# Substitutions in an antibody Fv modelled against an archaeal PemK/MazF family toxin

The target, an archaeal toxin of the type II toxin-antitoxin PemK/MazF family: MIIMSKPKFVEGDIVYCHLPKKEKAEFMENKLSLLLIKRSYGNFNVCRITKKLWKGVLTFKITNEDLEEGKLKAIPSYVVLEDIFTVNERRFSKRKKGKLKENVLDKIKEEIRKSIV

The starting antibody Fv: VH: DVKLVESGGGLVKLGGSLKLSCAASGFTFSVYPMSWVRQTPEKRLELVAVINGNANKTYYPDTVKGRFTISRDNAQNTLYLQMSSLKSEDTALYYCARKEVLKGRAFDYWGQGTTLTVSS VL: DVVMTQTPLSLPVSLGDQASISCRSSQSIPESIPFSGPHWYLQKPGQSPKLLIYKISNRFSGVPDRFSGSGSGTDFTLKISRVEAEDLGVYFCSQTIQLPITFGGGTKLEIK

Modelled complex:
Amino acid sequence: MIIMSKPKFVEGDIVYCHLPKKEKAEFMENKLSLLLIKRSYGNFNVCRITKKLWKGVLTFKITNEDLEEGKLKAIPSYVVLEDIFTVNERRFSKRKKGKLKENVLDKIKEEIRKSIV
Amino acid sequence: DVKLVESGGGLVKLGGSLKLSCAASGFTFSVYPMSWVRQTPEKRLELVAVINGNANKTYYPDTVKGRFTISRDNAQNTLYLQMSSLKSEDTALYYCARKEVLKGRAFDYWGQGTTLTVSS
Amino acid sequence: DVVMTQTPLSLPVSLGDQASISCRSSQSIPESIPFSGPHWYLQKPGQSPKLLIYKISNRFSGVPDRFSGSGSGTDFTLKISRVEAEDLGVYFCSQTIQLPITFGGGTKLEIK
């Protein structure tokens, strides 16, 4: 059988995963997350996606028009840019839930760059 | 190709002032945080100042805070460092450097540097 | 401030040797913190520093695969599997976990 080489997960994918709480040895379980940057050894930097818009929190608004694949349950949704996590792909949901268009992912990366010193 | 070119260095007396410039090209300047980093005569590297892409946040280490001001003109793709109340320990080669936030805030491109010498 | 301590200060080698440079931070730098270091720079004679390795182990664009970075916690290492003449110069590590960004004191890689 010829196996077509296809990466399991790529930047821009949307998955569920558990996200660590920063100041405690606890997890936020089963959170919708954007794969922002692929790292070594199957690690990714990820942003949480939430339906809530919080005053004073840096977010990026997305809708189904911003997706290349899949659909969001809550419209609009918000990519939280202030909290970025490192998560190994072994911890992702078995199937991705969607994928952002490449140009939308690029805009998110630009927004992060602009806001941080 | 990313290019950063510093200018404005020179010889200045204790307590004097000088303004450095850095001309940037080859990237969307306004997107990236920018820094001044200096190399002392002992060859140590020290952060001098940081400014974000939006130009609304800055950082200065205590050694220069209150004496140095970083600024940028995003329309002209130029970074500045206004220095005042200069001390002998400010003698260094001053680099303009781009920060790549998504690569761990590493300085991914540096200029050639411009030299400040502070004399008594 | 986070202090970055490099060893050795000077590392004489023959071409083709493996070289190893150590960097120790005064505070832990967890791999899980995405916008942190350590990073490695090379300053060749008469040149400005150039990014070599970012965030422990990632090679910057154009950096040969004979360079590798590793480490965790407070202990980090840059390795060069076969030293070439263009690898000579001063290597700096740097942390970006907190401001001010700080650098190690440098390691001079030079020919015996």

The site combines the target's last helix (K109 to S115), the terminal residues I116 and V117, and a neighbouring surface that includes I37, I84 and T86. Initially, the heavy-chain loops cover the helix and terminus, with heavy-chain E100 forming a salt bridge to R113, while light-chain F35 rests against I84, I112 and I116.

Numbering is sequential along each chain, and residues without a chain label belong to the target. All structures are predictions, and every binding outcome is computed from their interfaces rather than measured. Each mutant is compared with the parent sequence, meaning the best design up to that point.

## The light-chain side of the site

The first mutant, S to H at light-chain position 57, scores above the parent sequence. The serine in this CDR-L2 position only grazes S40, whereas the histidine packs against Y41, plausibly because its ring reaches farther and suits an aromatic neighbour. Although heavy-chain N54 loses a hydrogen bond to the K114 backbone, the histidine is carried forward.

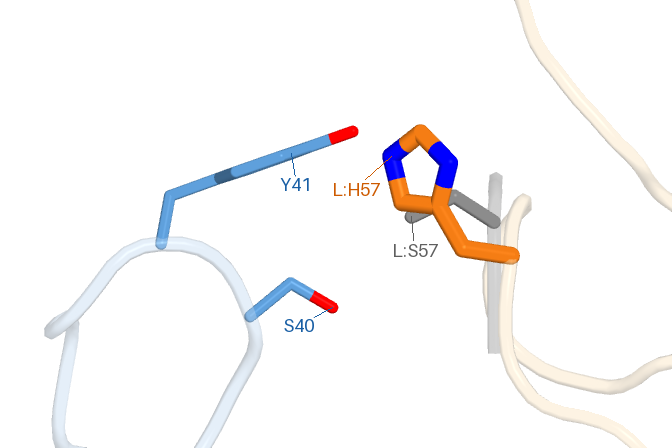
S to H at light-chain position 57 beside S40 and Y41, with the old side chain gray, the new one orange and target residues blue. Dashes in these pictures mark polar contacts in a single prediction; a bond that most other predictions lack is treated as absent in the text.

With F to W at light-chain position 35, predicted binding is much weaker. The phenylalanine sits in a hydrophobic patch formed by I37, I84, I112 and I116. The mutant has no reliable modelled placement, so the contacts cannot say why the larger ring fares poorly in this sequence. The parent sequence stands.

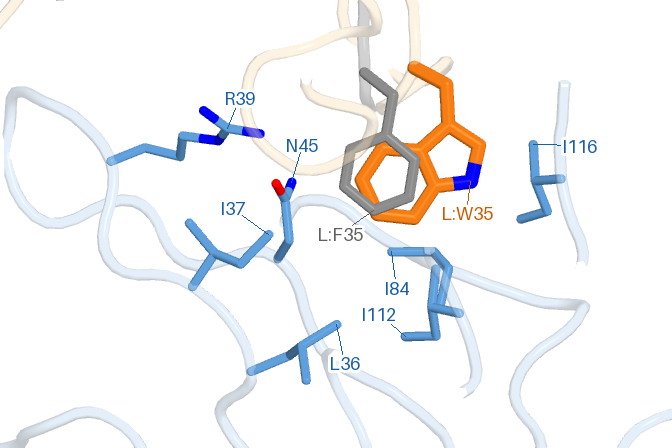
F to W at light-chain position 35, with L36, I37, R39, N45, I84, I112 and I116.

## Heavy-chain loops along the helix

Changing Y to L at heavy-chain position 32 has a strongly negative predicted effect. The CDR-H1 tyrosine packs against R113, and without it the complex is not confidently modelled. A flat aromatic ring may support the arginine in a way that a branched aliphatic group cannot, and the tyrosine is retained.

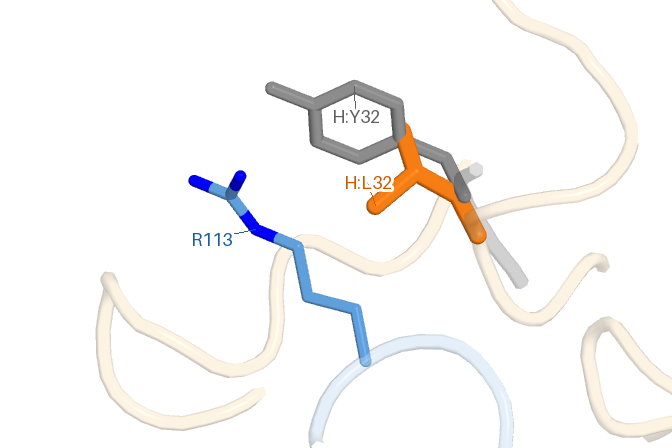
Y to L at heavy-chain position 32, next to R113.

The mutant with K to R at heavy-chain position 57 scores below the parent sequence. The lysine donates a hydrogen bond to the S115 backbone, while the arginine merely brushes S115 and V117. Charge is conserved, so the bulkier guanidinium group probably fits less well, and lysine stays.

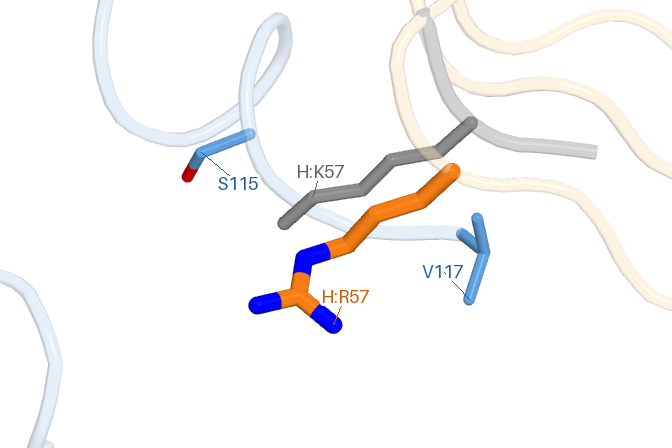
K to R at heavy-chain position 57, near S115 and V117.

For N to W at heavy-chain position 54, predicted binding is stronger. The CDR-H2 asparagine packs only on K114. The tryptophan spreads across L58, E111, K114 and S115, and its backbone forms a hydrogen bond with that of K114. The broad indole likely helps by covering the leucine and the aliphatic stems of the charged side chains. This mutant becomes the parent sequence.

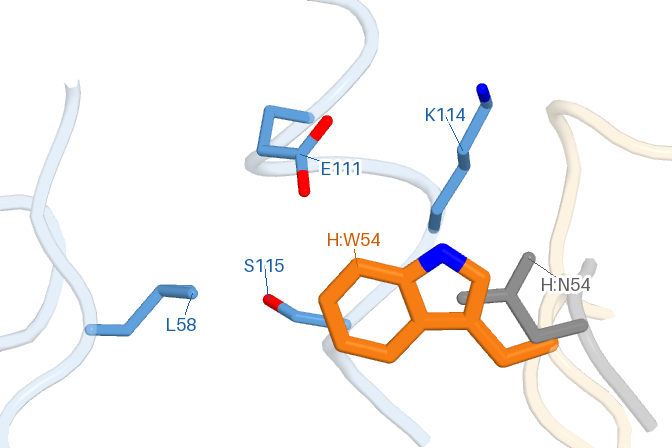
N to W at heavy-chain position 54, among L58, E111, K114 and S115.

## Contacts around R39 and the target's terminus

Two light-chain substitutions, Y to S at position 54 and K to L at position 55, together score far below the parent sequence. The framework tyrosine lightly touches R39, and the serine makes no lasting contact. The leucine packs on R39 as the lysine did. Elsewhere, light-chain S32 loses its backbone hydrogen bond to T86 and light-chain F35 leaves I112, suggesting a shift in CDR-L1. Neither substitution can be blamed individually, and both are dropped.

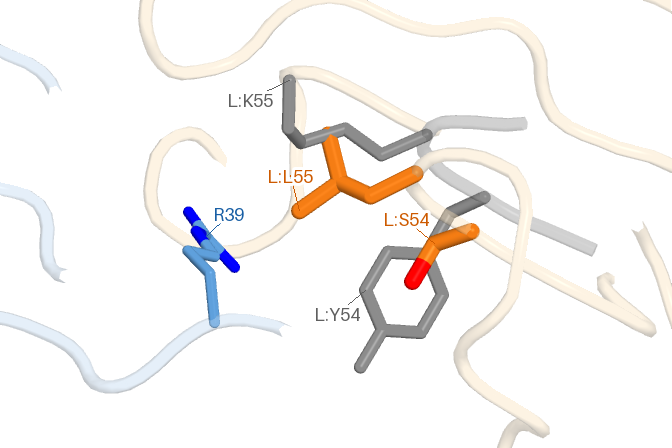
Y to S at light-chain position 54 and K to L at position 55, beside R39.

The predicted effect is also strongly negative for N to D at heavy-chain position 52 combined with K to R at heavy-chain position 57. In the parent sequence, the asparagine hydrogen-bonds to the backbones of K114 and S115 and packs on V117, while the lysine is now in only marginal contact. The mutant yields no dependable complex. Aspartate cannot donate hydrogen bonds as an amide does, which may matter, but the arginine was already unfavorable alone. Neither is kept.

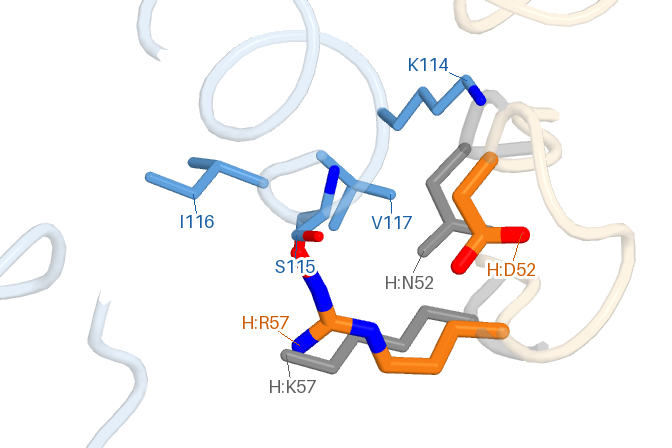
N to D at heavy-chain position 52 and K to R at position 57, with K114, S115, I116 and V117.

Pairing K to L at heavy-chain position 99 with F to W at light-chain position 35 gives stronger predicted binding. The lysine packs on V117 and hydrogen-bonds to its backbone; the leucine makes no steady contact, and heavy-chain R105 now bonds to that backbone instead. The tryptophan occupies the same isoleucine patch as the phenylalanine. Light-chain S32 gains packing on T86, and light-chain P34 gains a backbone hydrogen bond to R39.

Both substitutions enter the parent sequence. Because the same tryptophan scored far lower earlier, its effect appears to depend on context, which now includes heavy-chain W54 as well as heavy-chain L99.

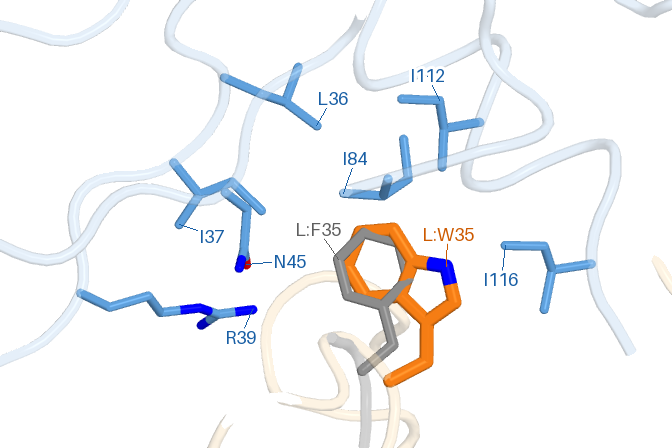
F to W at light-chain position 35, shown with L36, I37, R39, N45, I84, I112 and I116.

The light-chain mutant carrying S to A at position 36 and H to S at position 57 scores far below the parent sequence. Light-chain S36 has no stable target contact, the histidine now only skims S40 and Y41, and the mutant cannot be placed with confidence. Reversing an earlier gain may contribute, but such light contacts do not explain so large a fall. The pair is discarded.

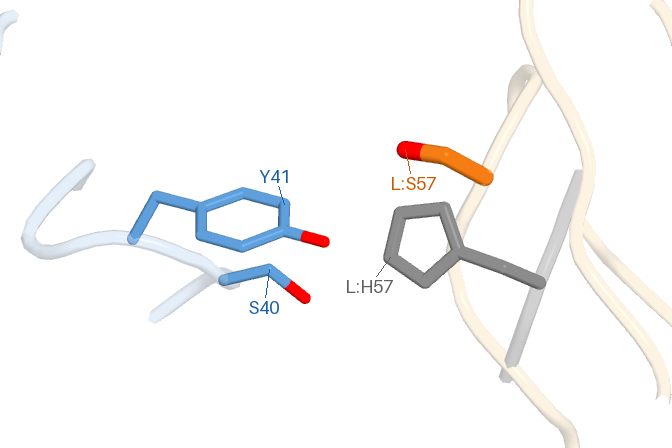
H to S at light-chain position 57, near S40 and Y41.

## The helix face and the loops around it

Predicted binding is much weaker with V to E at heavy-chain position 31 plus L to S at heavy-chain position 102. The valine packs on E110 and R113 and shares a backbone hydrogen bond with K114. The CDR-H3 leucine lies against I37, K109 and R113, its backbone bonded to R39. No trustworthy arrangement emerges for the mutant. Added negative charge near E110 and lost hydrophobic bulk are both plausible causes, and the parent sequence is unchanged.

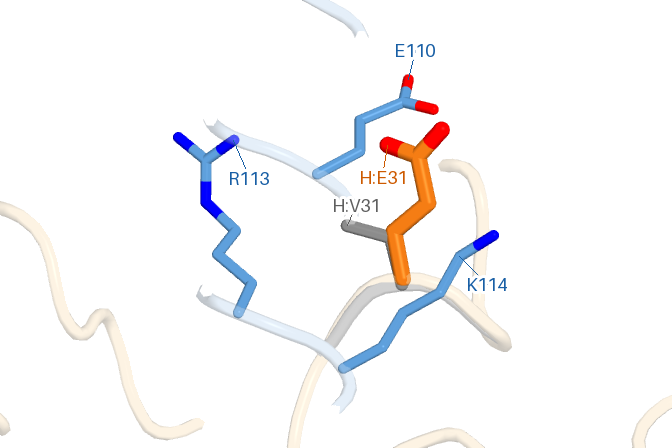
V to E at heavy-chain position 31, with the mutant laid onto the earlier design's pose beside E110, R113 and K114.

When V to E at heavy-chain position 31 is instead combined with S to Q at light-chain position 32, the predicted effect is again strongly negative. The glutamate packs against E110, bringing like charges together, and the valine's other contacts are absent. The glutamine scarcely meets T86, where the serine both packed and made a backbone hydrogen bond. Heavy-chain K57 gains V117, but heavy-chain V101 leaves R113, and light-chain P34 loses R39 and N45. Repulsion would fit both glutamate mutants, although neither isolates it. These substitutions are set aside.

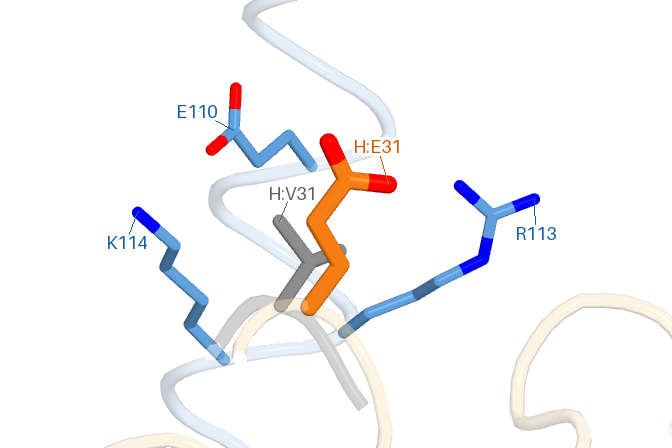
V to E at heavy-chain position 31, with E110, R113 and K114.

A heavy-chain mutant with N to T at position 52 and R to L at position 105 scores far below the parent sequence. The original residues hydrogen-bond to the backbones of K114, S115 and V117, and the mutant's binding geometry is unresolved. Threonine is shorter than asparagine and leucine has no side-chain donor, so either could loosen the hold on the terminus. Both original residues stay.

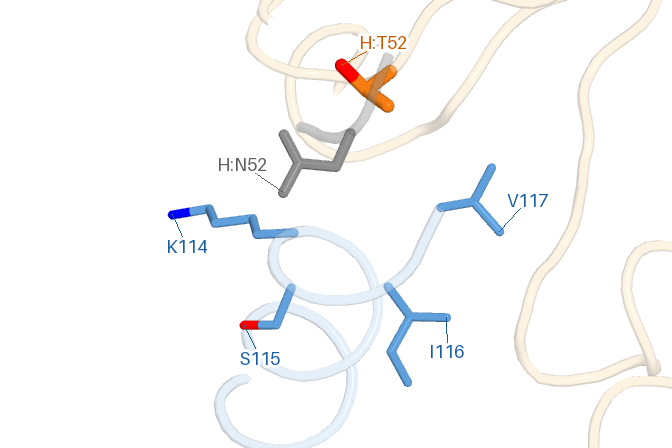
N to T at heavy-chain position 52, beside K114, S115, I116 and V117.

Changing V to I at heavy-chain position 101 and L to F at heavy-chain position 102 makes predicted binding weaker. The isoleucine keeps the valine's packing on R113 and I116. The phenylalanine keeps the leucine's contacts and reaches I112, but light-chain W35 loses that same residue. The enlarged loop may compete with the tryptophan for space, and the pair is not adopted.

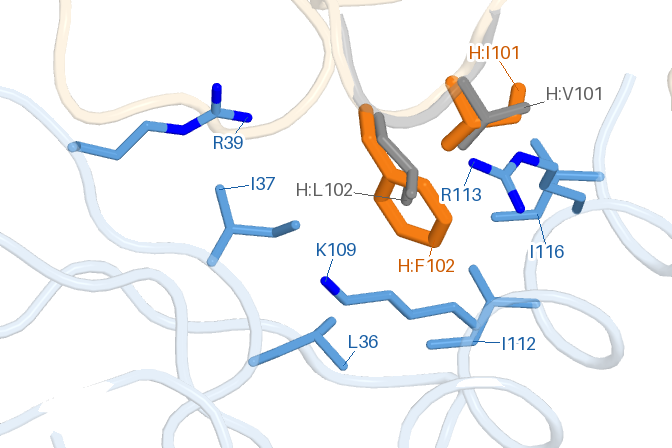
V to I at heavy-chain position 101 and L to F at position 102, with L36, I37, R39, K109, I112, R113 and I116.

For S to A at light-chain position 36 together with P to L at light-chain position 38, the predicted effect is positive. Neither position holds a target contact before or after, yet nearby light-chain W35 gains packing on the target's L36. An indirect adjustment of CDR-L1 is a reasonable inference, though the two contributions cannot be separated. Both substitutions are kept.

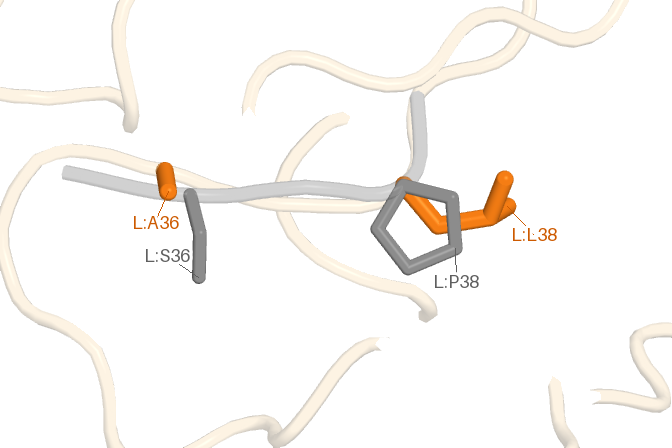
S to A at light-chain position 36 and P to L at position 38, with no target residue close enough to be drawn.

## The assembled interface

This last mutant is the best overall. It scores far above the starting Fv and has a confidently predicted interface. It carries heavy-chain W54 and L99, and light-chain W35, A36, L38 and H57, the last now hydrogen-bonded to S40.

The final sequence: VH: DVKLVESGGGLVKLGGSLKLSCAASGFTFSVYPMSWVRQTPEKRLELVAVINGWANKTYYPDTVKGRFTISRDNAQNTLYLQMSSLKSEDTALYYCARLEVLKGRAFDYWGQGTTLTVSS VL: DVVMTQTPLSLPVSLGDQASISCRSSQSIPESIPWAGLHWYLQKPGQSPKLLIYKIHNRFSGVPDRFSGSGSGTDFTLKISRVEAEDLGVYFCSQTIQLPITFGGGTKLEIK

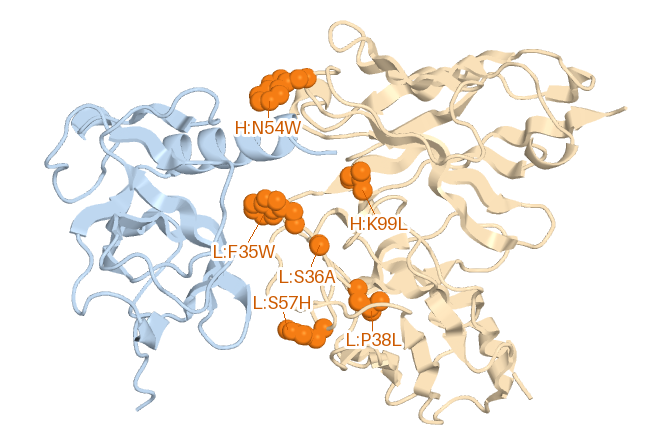
The whole final complex, with the target pale blue, the binder pale orange and side chains that differ from the start as orange spheres.

Along the helix, the predictions favor a broad aromatic group at heavy-chain position 54 and tyrosine at heavy-chain position 32, with heavy-chain E100 retained as the partner of R113. The best design keeps moderate-sized aliphatic residues at heavy-chain positions 31, 101 and 102, and holds the target's terminal backbone through the hydrogen-bond donors heavy-chain N52 and R105. On the light-chain side, the models favor histidine at position 57 and an aromatic ring at position 35 for the isoleucine patch, with tryptophan preferred only alongside other substitutions.

The predictions disfavor leucine at heavy-chain position 32 and arginine at heavy-chain position 57. Less certainly, since the evidence comes from paired substitutions, they argue against acidic residues facing E110, extra CDR-H3 bulk near I112, removal of the donors at the terminus, and changes that disturb the light-chain contacts with R39 and T86.